A binder at this site has to cover nonpolar side chains on a set of β-strands while also accommodating the hydroxyl groups and opposite charges around them. The target is an ATP synthase F1 complex delta/epsilon subunit N-terminal domain-containing protein from unclassified Candidatus Omnitrophota, and the binder is a 119-residue nanobody.

Target sequence: MSYQLQIITPQGKAYENQIEHAEVPAESGYFGVLSNHAPLLSSSAGGRLTLREKGGKTRVFSVGPGFFETRKNQAVLMTESFSEKN

Starting nanobody: QVKLQESGGGLVQPGESLTLSCAVSVRFSNVYSNGWYRQAPGKQREMVASINFDGKTNYLDSVKGRFTVSRDNTKNTVKLQMNSLKPEDTAIYYCNAMVRLDDEYDAYWGQGTQVTVSS

The predicted pose of the binder on its target:
Amino acid sequence: MSYQLQIITPQGKAYENQIEHAEVPAESGYFGVLSNHAPLLSSSAGGRLTLREKGGKTRVFSVGPGFFETRKNQAVLMTESFSEKN
Amino acid sequence: QVKLQESGGGLVQPGESLTLSCAVSVRFSNVYSNGWYRQAPGKQREMVASINFDGKTNYLDSVKGRFTVSRDNTKNTVKLQMNSLKPEDTAIYYCNAMVRLDDEYDAYWGQGTQVTVSS
């Protein structure tokens, strides 16, 4: 199962893909987001974002403060900064 | 149509204070975060302060304890209180907003207001 994730920064949309799982930084700690997650709107202090994309590839990013929303099997991360870790 | 308008910039002496205001043309129920950014000549634009829908704030390390961001939901304004100003705070200051309209999230920017702290 997968869902669409968009990542939006002040400069515009930085990421859009179908993903299977996201590990998202919360205020303290992290939480996992699978497909059909219950509706959620939560602030994020930033940190490591780990995504498993459709097809199984795992990518790791650094994100700044912002917020995360999931509903209707879609998700958006609004963040002040976004860059991929090697 | 989302519009942001900054005001309150000016020329001040080191150690003085300024309050910047940003008027936002949409109701704050559609605004999920607000930020203040600055850009000095020859530098990249940098985040100074932000405030989310739930009131949580974040600050650039060099302004912590001196600057305070706040929202006034009754006036649809975002303010930046700048205390103990230093010459290195000289920049054009921009406000932004992360807005959801018609199930679409976008960032919107004001045109900027100049803050000059004399050396």

All structures and binding outcomes here are computed, and none has been checked by experiment. Numbering is sequential along each chain rather than by an antibody scheme. Each variant is made from, and compared with, the best design so far, called the template.

The predicted consequence of N52D with R100K is weakened binding. In the template, CDR2 Asn52 hydrogen-bonds to target Ser43 and the backbone of target Gly66, while CDR3 Arg100 forms a salt bridge with target Glu69, close to the like charge of target Arg71. The variant cannot be placed reliably, and the two effects cannot be separated.

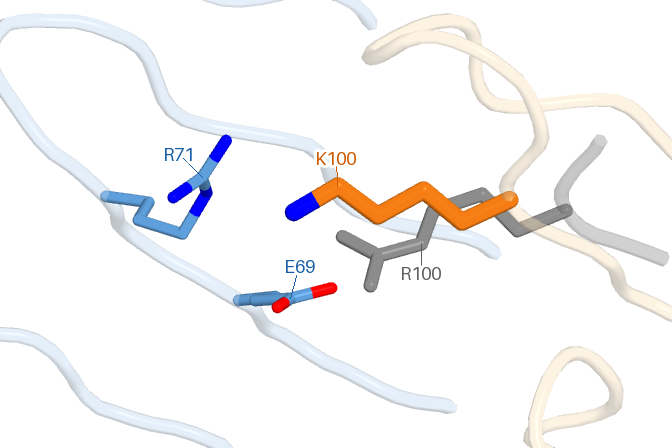
R100K beside target Glu69 and Arg71, with the old side chain gray, the new one orange and target residues blue. These views use one predicted model apiece and draw its polar contacts as dashes; the description keeps to bonds found in a majority of the models.

The computed call for N52D alone: binding is sharply down. No dependable pose remains. Aspartate is close to asparagine in shape, but it adds a charge and loses the amide's ability to donate hydrogen bonds, which probably matters next to target Ser43 and Gly66.

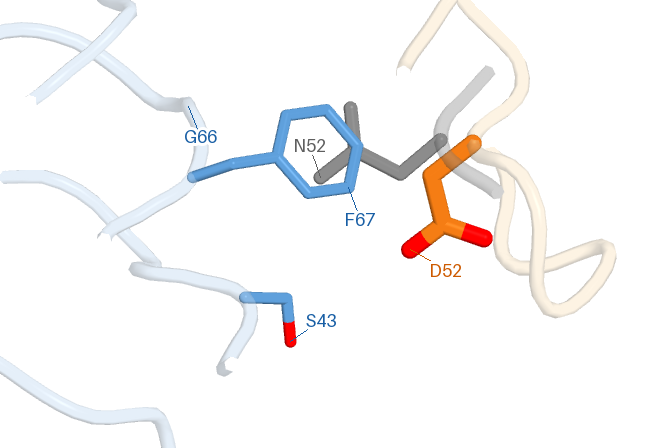
N52D with target Ser43, Gly66 and Phe67.

With D54L, predicted binding comes out weaker than for the template. CDR2 Asp54 hydrogen-bonds to target Ser43, whereas leucine cannot and finds no lasting partner. The nanobody shifts: its Asn52 also loses the Ser43 bond and leans on target Phe67, its Tyr32 and Ser33 leave that ring, and Tyr32 meets target Glu69 and Met78. The bonds to Ser43 appear to hold the binder in register.

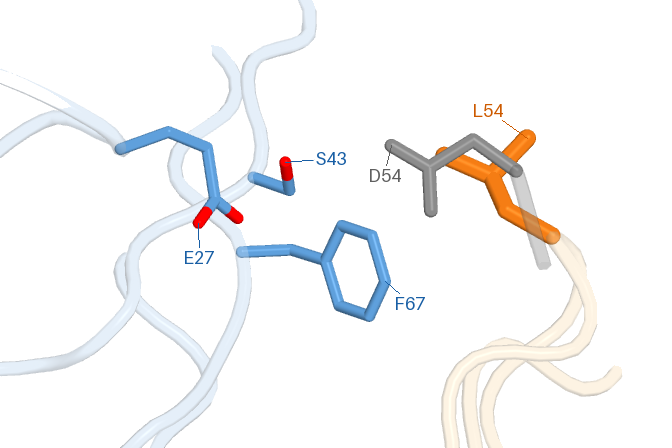
D54L with target Glu27, Ser43 and Phe67.

If D103E is applied, binding is expected to stay about flat. CDR3 Asp103 forms a salt bridge with target Arg71, while the longer glutamate only grazes target Lys72. That bridge seems to contribute little, and the template keeps aspartate.

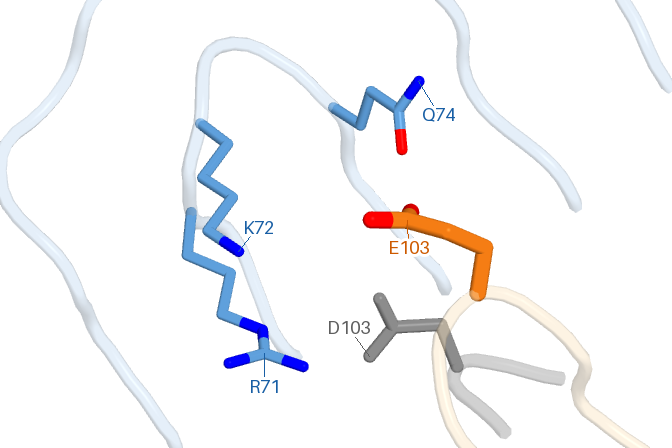
D103E with target Arg71, Lys72 and Gln74.

The modelled consequence of N58T is weakened binding. Both side chains at this CDR2 position rest against target Pro65, but binder Ser50 loses its hydrogen bond to target Glu80. Threonine's branching may disturb its neighbours, though the local contact does not explain the loss.

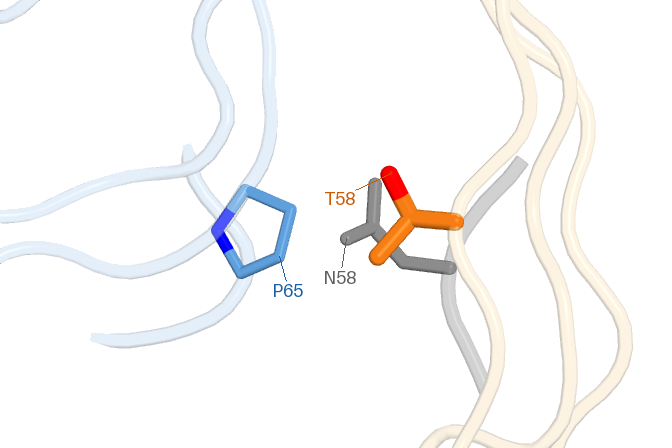
N58T with target Pro65.

The computed call for M98W: binding is up. CDR3 Met98 touches target Pro10 and Met78, and tryptophan keeps both while reaching Ile8, Thr9 and Phe67. Its broad ring probably buries more of this largely nonpolar patch. Elsewhere in the binder, framework Tyr37 takes over from Ser50 in bonding to target Glu80, Phe53 leaves target Phe67, and Ala107 leaves target Pro10. This variant becomes the template.

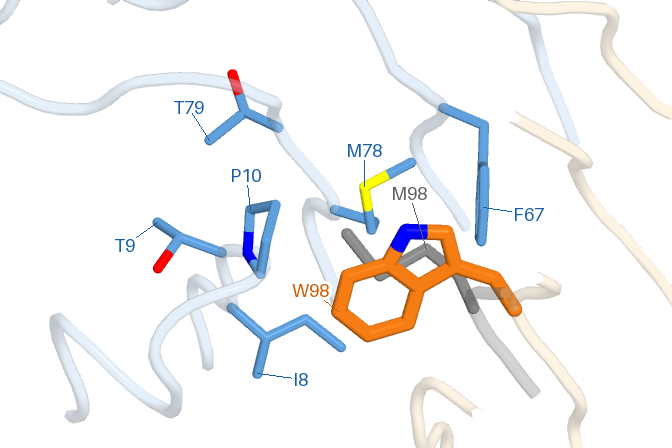
M98W with target Ile8, Thr9, Pro10, Phe67, Met78 and Thr79.

With R100G and Y105L, both in CDR3, predicted binding comes out stronger than for the template. Glycine gives up the salt bridge to target Glu69 and removes a positive charge near target Arg71. Leucine keeps tyrosine's packing against target Phe67 and Val76 but drops its contact and hydrogen bond with Glu69, both of which binder Tyr32 picks up. This variant alone cannot assign the credit, and both replacements are carried forward.

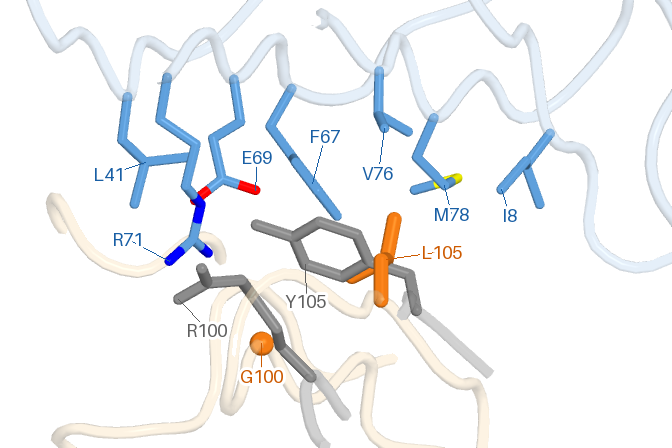
Y105L and R100G with target Ile8, Leu41, Phe67, Glu69, Arg71, Val76 and Met78.

If N58R and L105Y are applied, binding is expected to fall steeply. A long cation replaces the asparagine lying against target Pro65, and a bulky ring returns to the position facing target Phe67 and Val76. There is no trustworthy pose to show which does the damage.

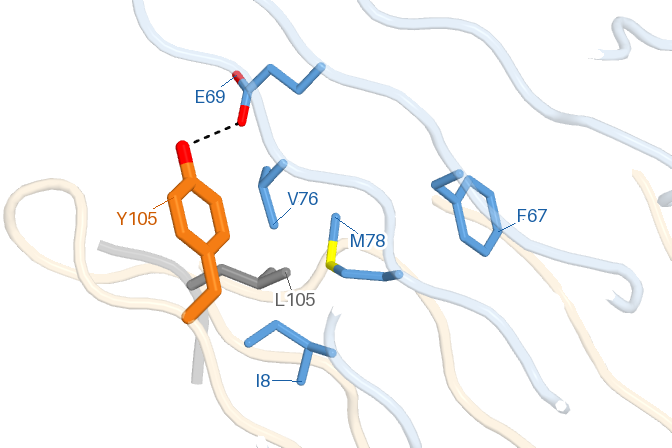
L105Y with target Ile8, Phe67, Glu69, Val76 and Met78.

The predicted consequence of N52D on the current template is greatly weakened binding. The complex is again uncertain, which suggests that the changes in CDR3 have not relieved the need for the amide's bonds to target Ser43 and Gly66.

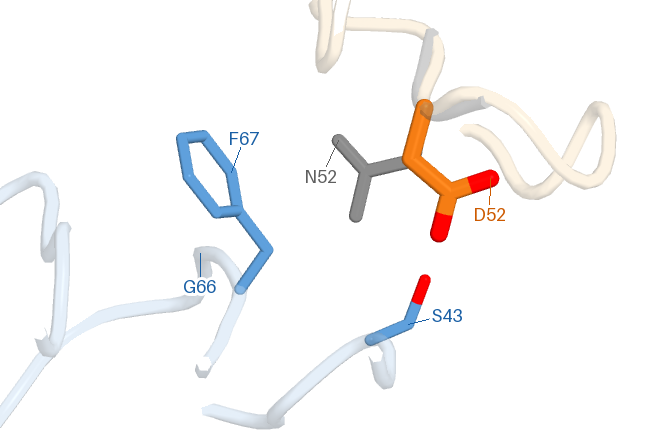
N52D laid onto the earlier design's pose, with target Ser43, Gly66 and Phe67.

The computed call for L105Y alone: binding is far down. Exchanging the leucine on target Phe67 and Val76 is enough to leave the pose unresolved, without N58R. Tyrosine does fit in the earlier templates, which carry Arg100, so its cost may depend partly on binder Gly100.

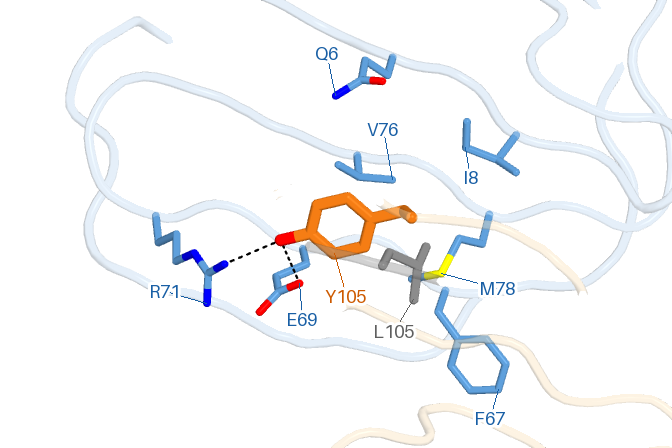
L105Y with target Gln6, Ile8, Phe67, Glu69, Arg71, Val76 and Met78.

With W98M, predicted binding comes out much weaker than for the template. The ring spanning target Ile8, Thr9, Pro10, Phe67 and Met78 is gone, and no clear binding mode survives. Methionine supports a pose in the starting design, so this template seems to rely more heavily on position 98.

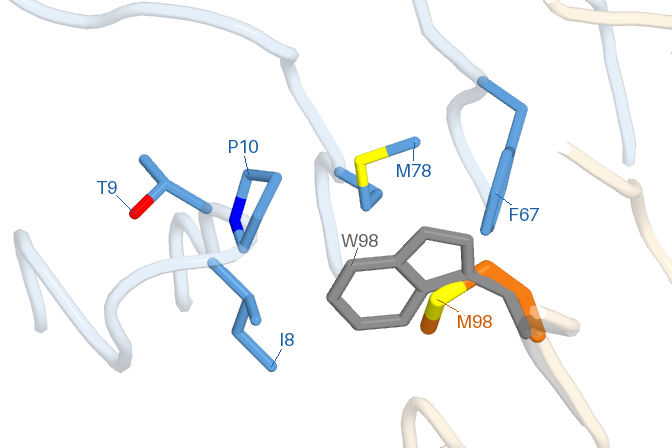
W98M laid onto the earlier design's pose, with target Ile8, Thr9, Pro10, Phe67 and Met78.

If F53I is applied, binding is expected to drop sharply. CDR2 Phe53 lies against target Leu41 and Ser42. Isoleucine is also hydrophobic, yet gives no reliable placement, perhaps because a short, branched side chain cannot cover the strand as a flat ring does.

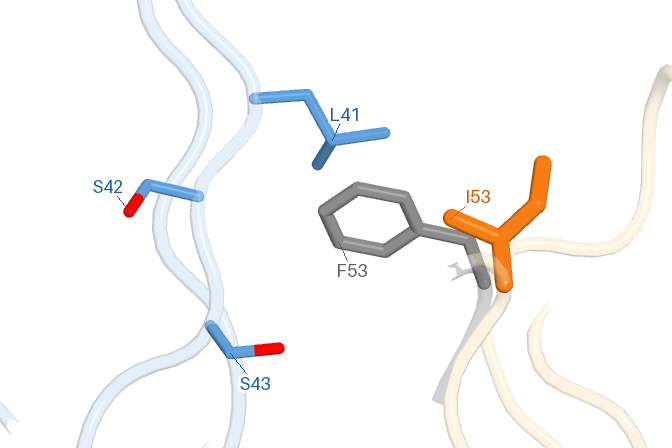
F53I laid onto the earlier design's pose, with target Leu41, Ser42 and Ser43.

The modelled consequence of N52Y with F53L is greatly weakened binding. A large ring displaces the amide bonded to target Ser43 and Gly66, while the ring on target Leu41 and Ser42 is removed. The resulting pose is uncertain, and either replacement could be responsible.

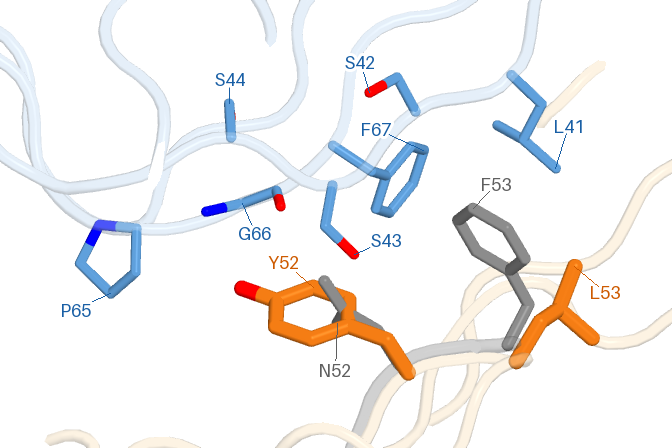
N52Y and F53L laid onto the earlier design's pose, with target Leu41 to Ser44 and Pro65 to Phe67.

The computed call for S33I: binding is steeply down. CDR1 Ser33 sits against target Phe67, where a nonpolar side chain might seem welcome. The variant has no convincing pose, however, and there may be room only for a small residue.

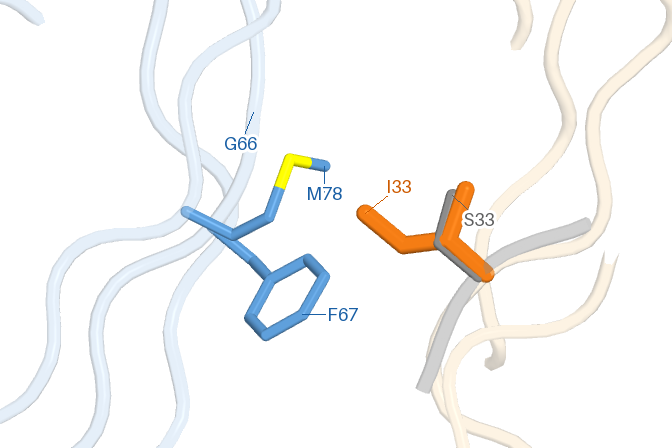
S33I laid onto the earlier design's pose, with target Gly66, Phe67 and Met78.

With F53L alone, predicted binding comes out far weaker than for the template. Leucine leaves the complex as poorly defined as isoleucine does. The shared problem is therefore probably the missing ring over target Leu41 and Ser42, wherever the side chain branches.

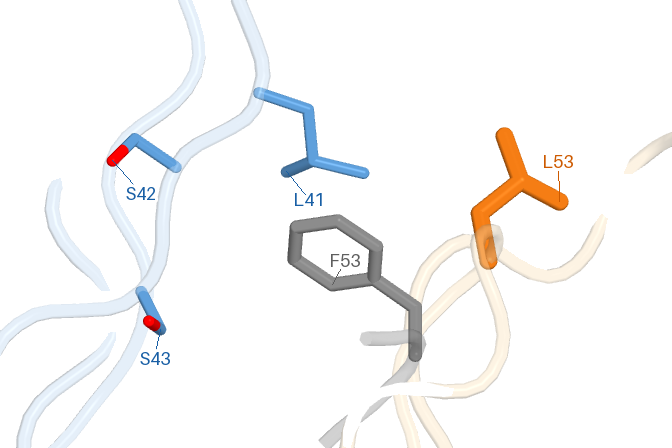
F53L with target Leu41, Ser42 and Ser43.

If N52D and F53I are applied, binding is expected to go far down. The binder loses both the amide at target Ser43 and Gly66 and the ring at target Leu41 and Ser42, and cannot be positioned with confidence. Each replacement is harmful alone, and neither rescues the other.

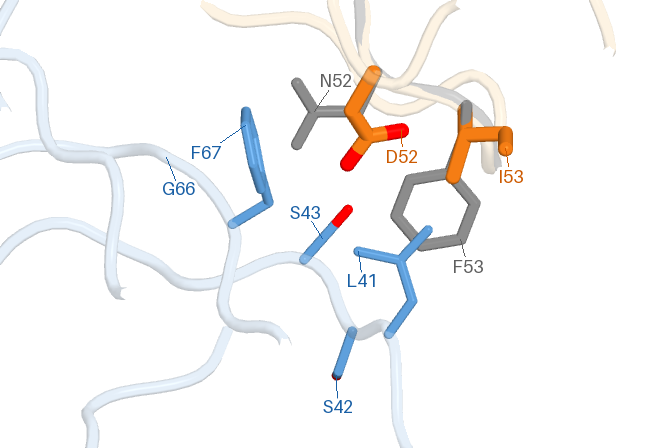
N52D and F53I laid onto the earlier design's pose, with target Leu41, Ser42, Ser43, Gly66 and Phe67.

The predicted consequence of Y32I is severely weakened binding. CDR1 Tyr32 contacts target Leu41, Phe67 and Glu69 and hydrogen-bonds to the last. Isoleucine has neither the reach nor the hydroxyl, which may be why no settled pose emerges.

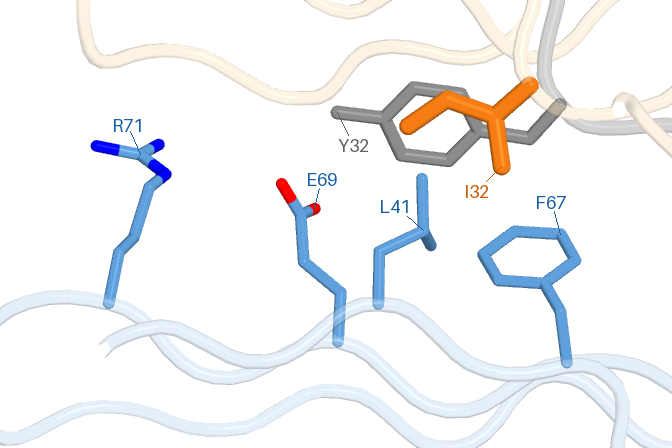
Y32I with target Leu41, Phe67, Glu69 and Arg71.

The computed call for D54E: binding is sharply down. The charge is unchanged, yet the pose becomes unreliable. The extra methylene plausibly carries the carboxylate past the spot where aspartate bonds to target Ser43.

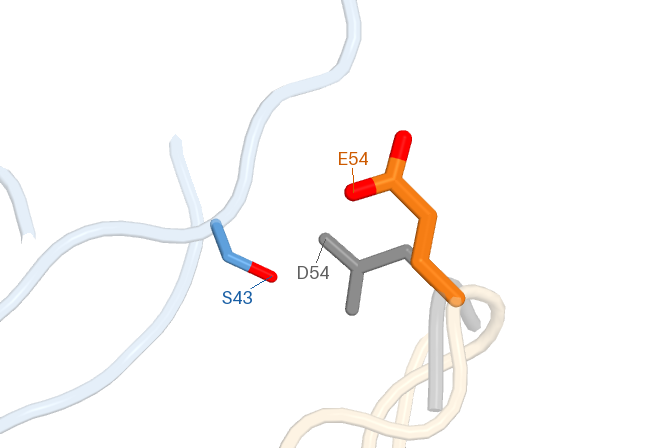
D54E laid onto the earlier design's pose, with target Ser43.

With G100R, predicted binding comes out stronger than for the template. Glycine makes no persistent contact, whereas arginine restores the salt bridge to target Glu69, which apparently outweighs repulsion from target Arg71. The replacement is kept. This variant differs from the M98W template only by Y105L, so the earlier paired gain traces to the leucine.

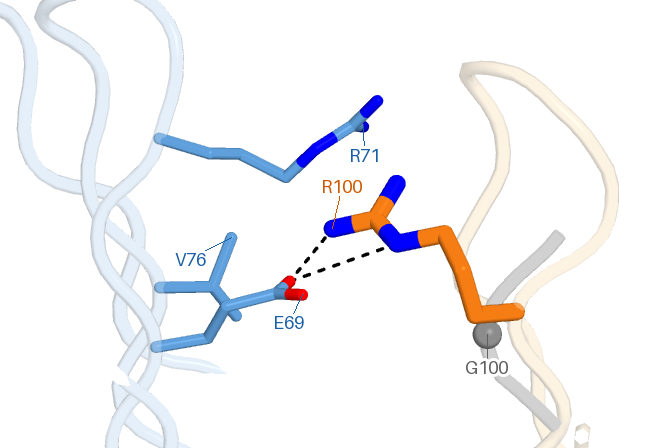
G100R with target Glu69, Arg71 and Val76.

This last variant is the best overall, carrying M98W and Y105L relative to the start. Its interface is modelled with confidence, and its predicted binding is far better than that of the starting nanobody.

Final nanobody: QVKLQESGGGLVQPGESLTLSCAVSVRFSNVYSNGWYRQAPGKQREMVASINFDGKTNYLDSVKGRFTVSRDNTKNTVKLQMNSLKPEDTAIYYCNAWVRLDDELDAYWGQGTQVTVSS

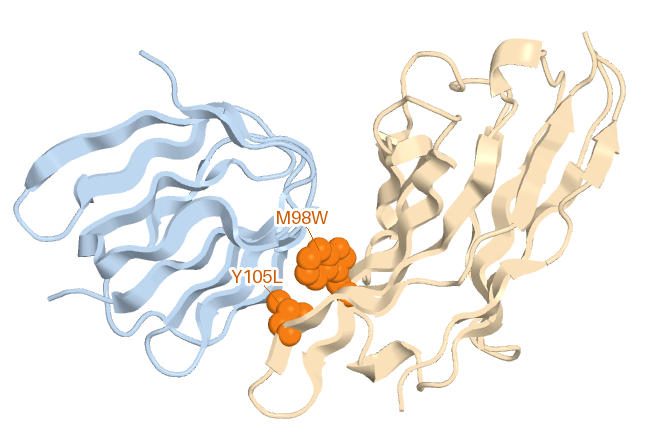
The whole final complex, with the target pale blue, the binder pale orange and the side chains changed by M98W and Y105L as orange spheres.

The predictions favor a binder that covers the nonpolar surface around target Ile8, Phe67, Val76 and Met78 with a broad tryptophan at position 98 and a compact leucine at 105. They also favor two further rings: binder Phe53 over target Leu41 and Ser42, and binder Tyr32 against target Leu41 and Phe67 with a hydrogen bond to Glu69. Target Ser43 is best served by the binder's short polar pair, Asn52 and Asp54, and target Glu69 by an arginine at 100. Binder position 33 does better as a small serine and 58 as asparagine, while 103 accepts either acid.

The replacements to avoid in the binder are an acid at 52, leucine or a longer acid at 54, aliphatic substitutes for the rings at 32, 53 and 98, isoleucine at 33, threonine at 58 and a return to tyrosine at 105. At most of these positions, the models suggest that the length and shape of a side chain matter as much as its charge or hydrophobicity.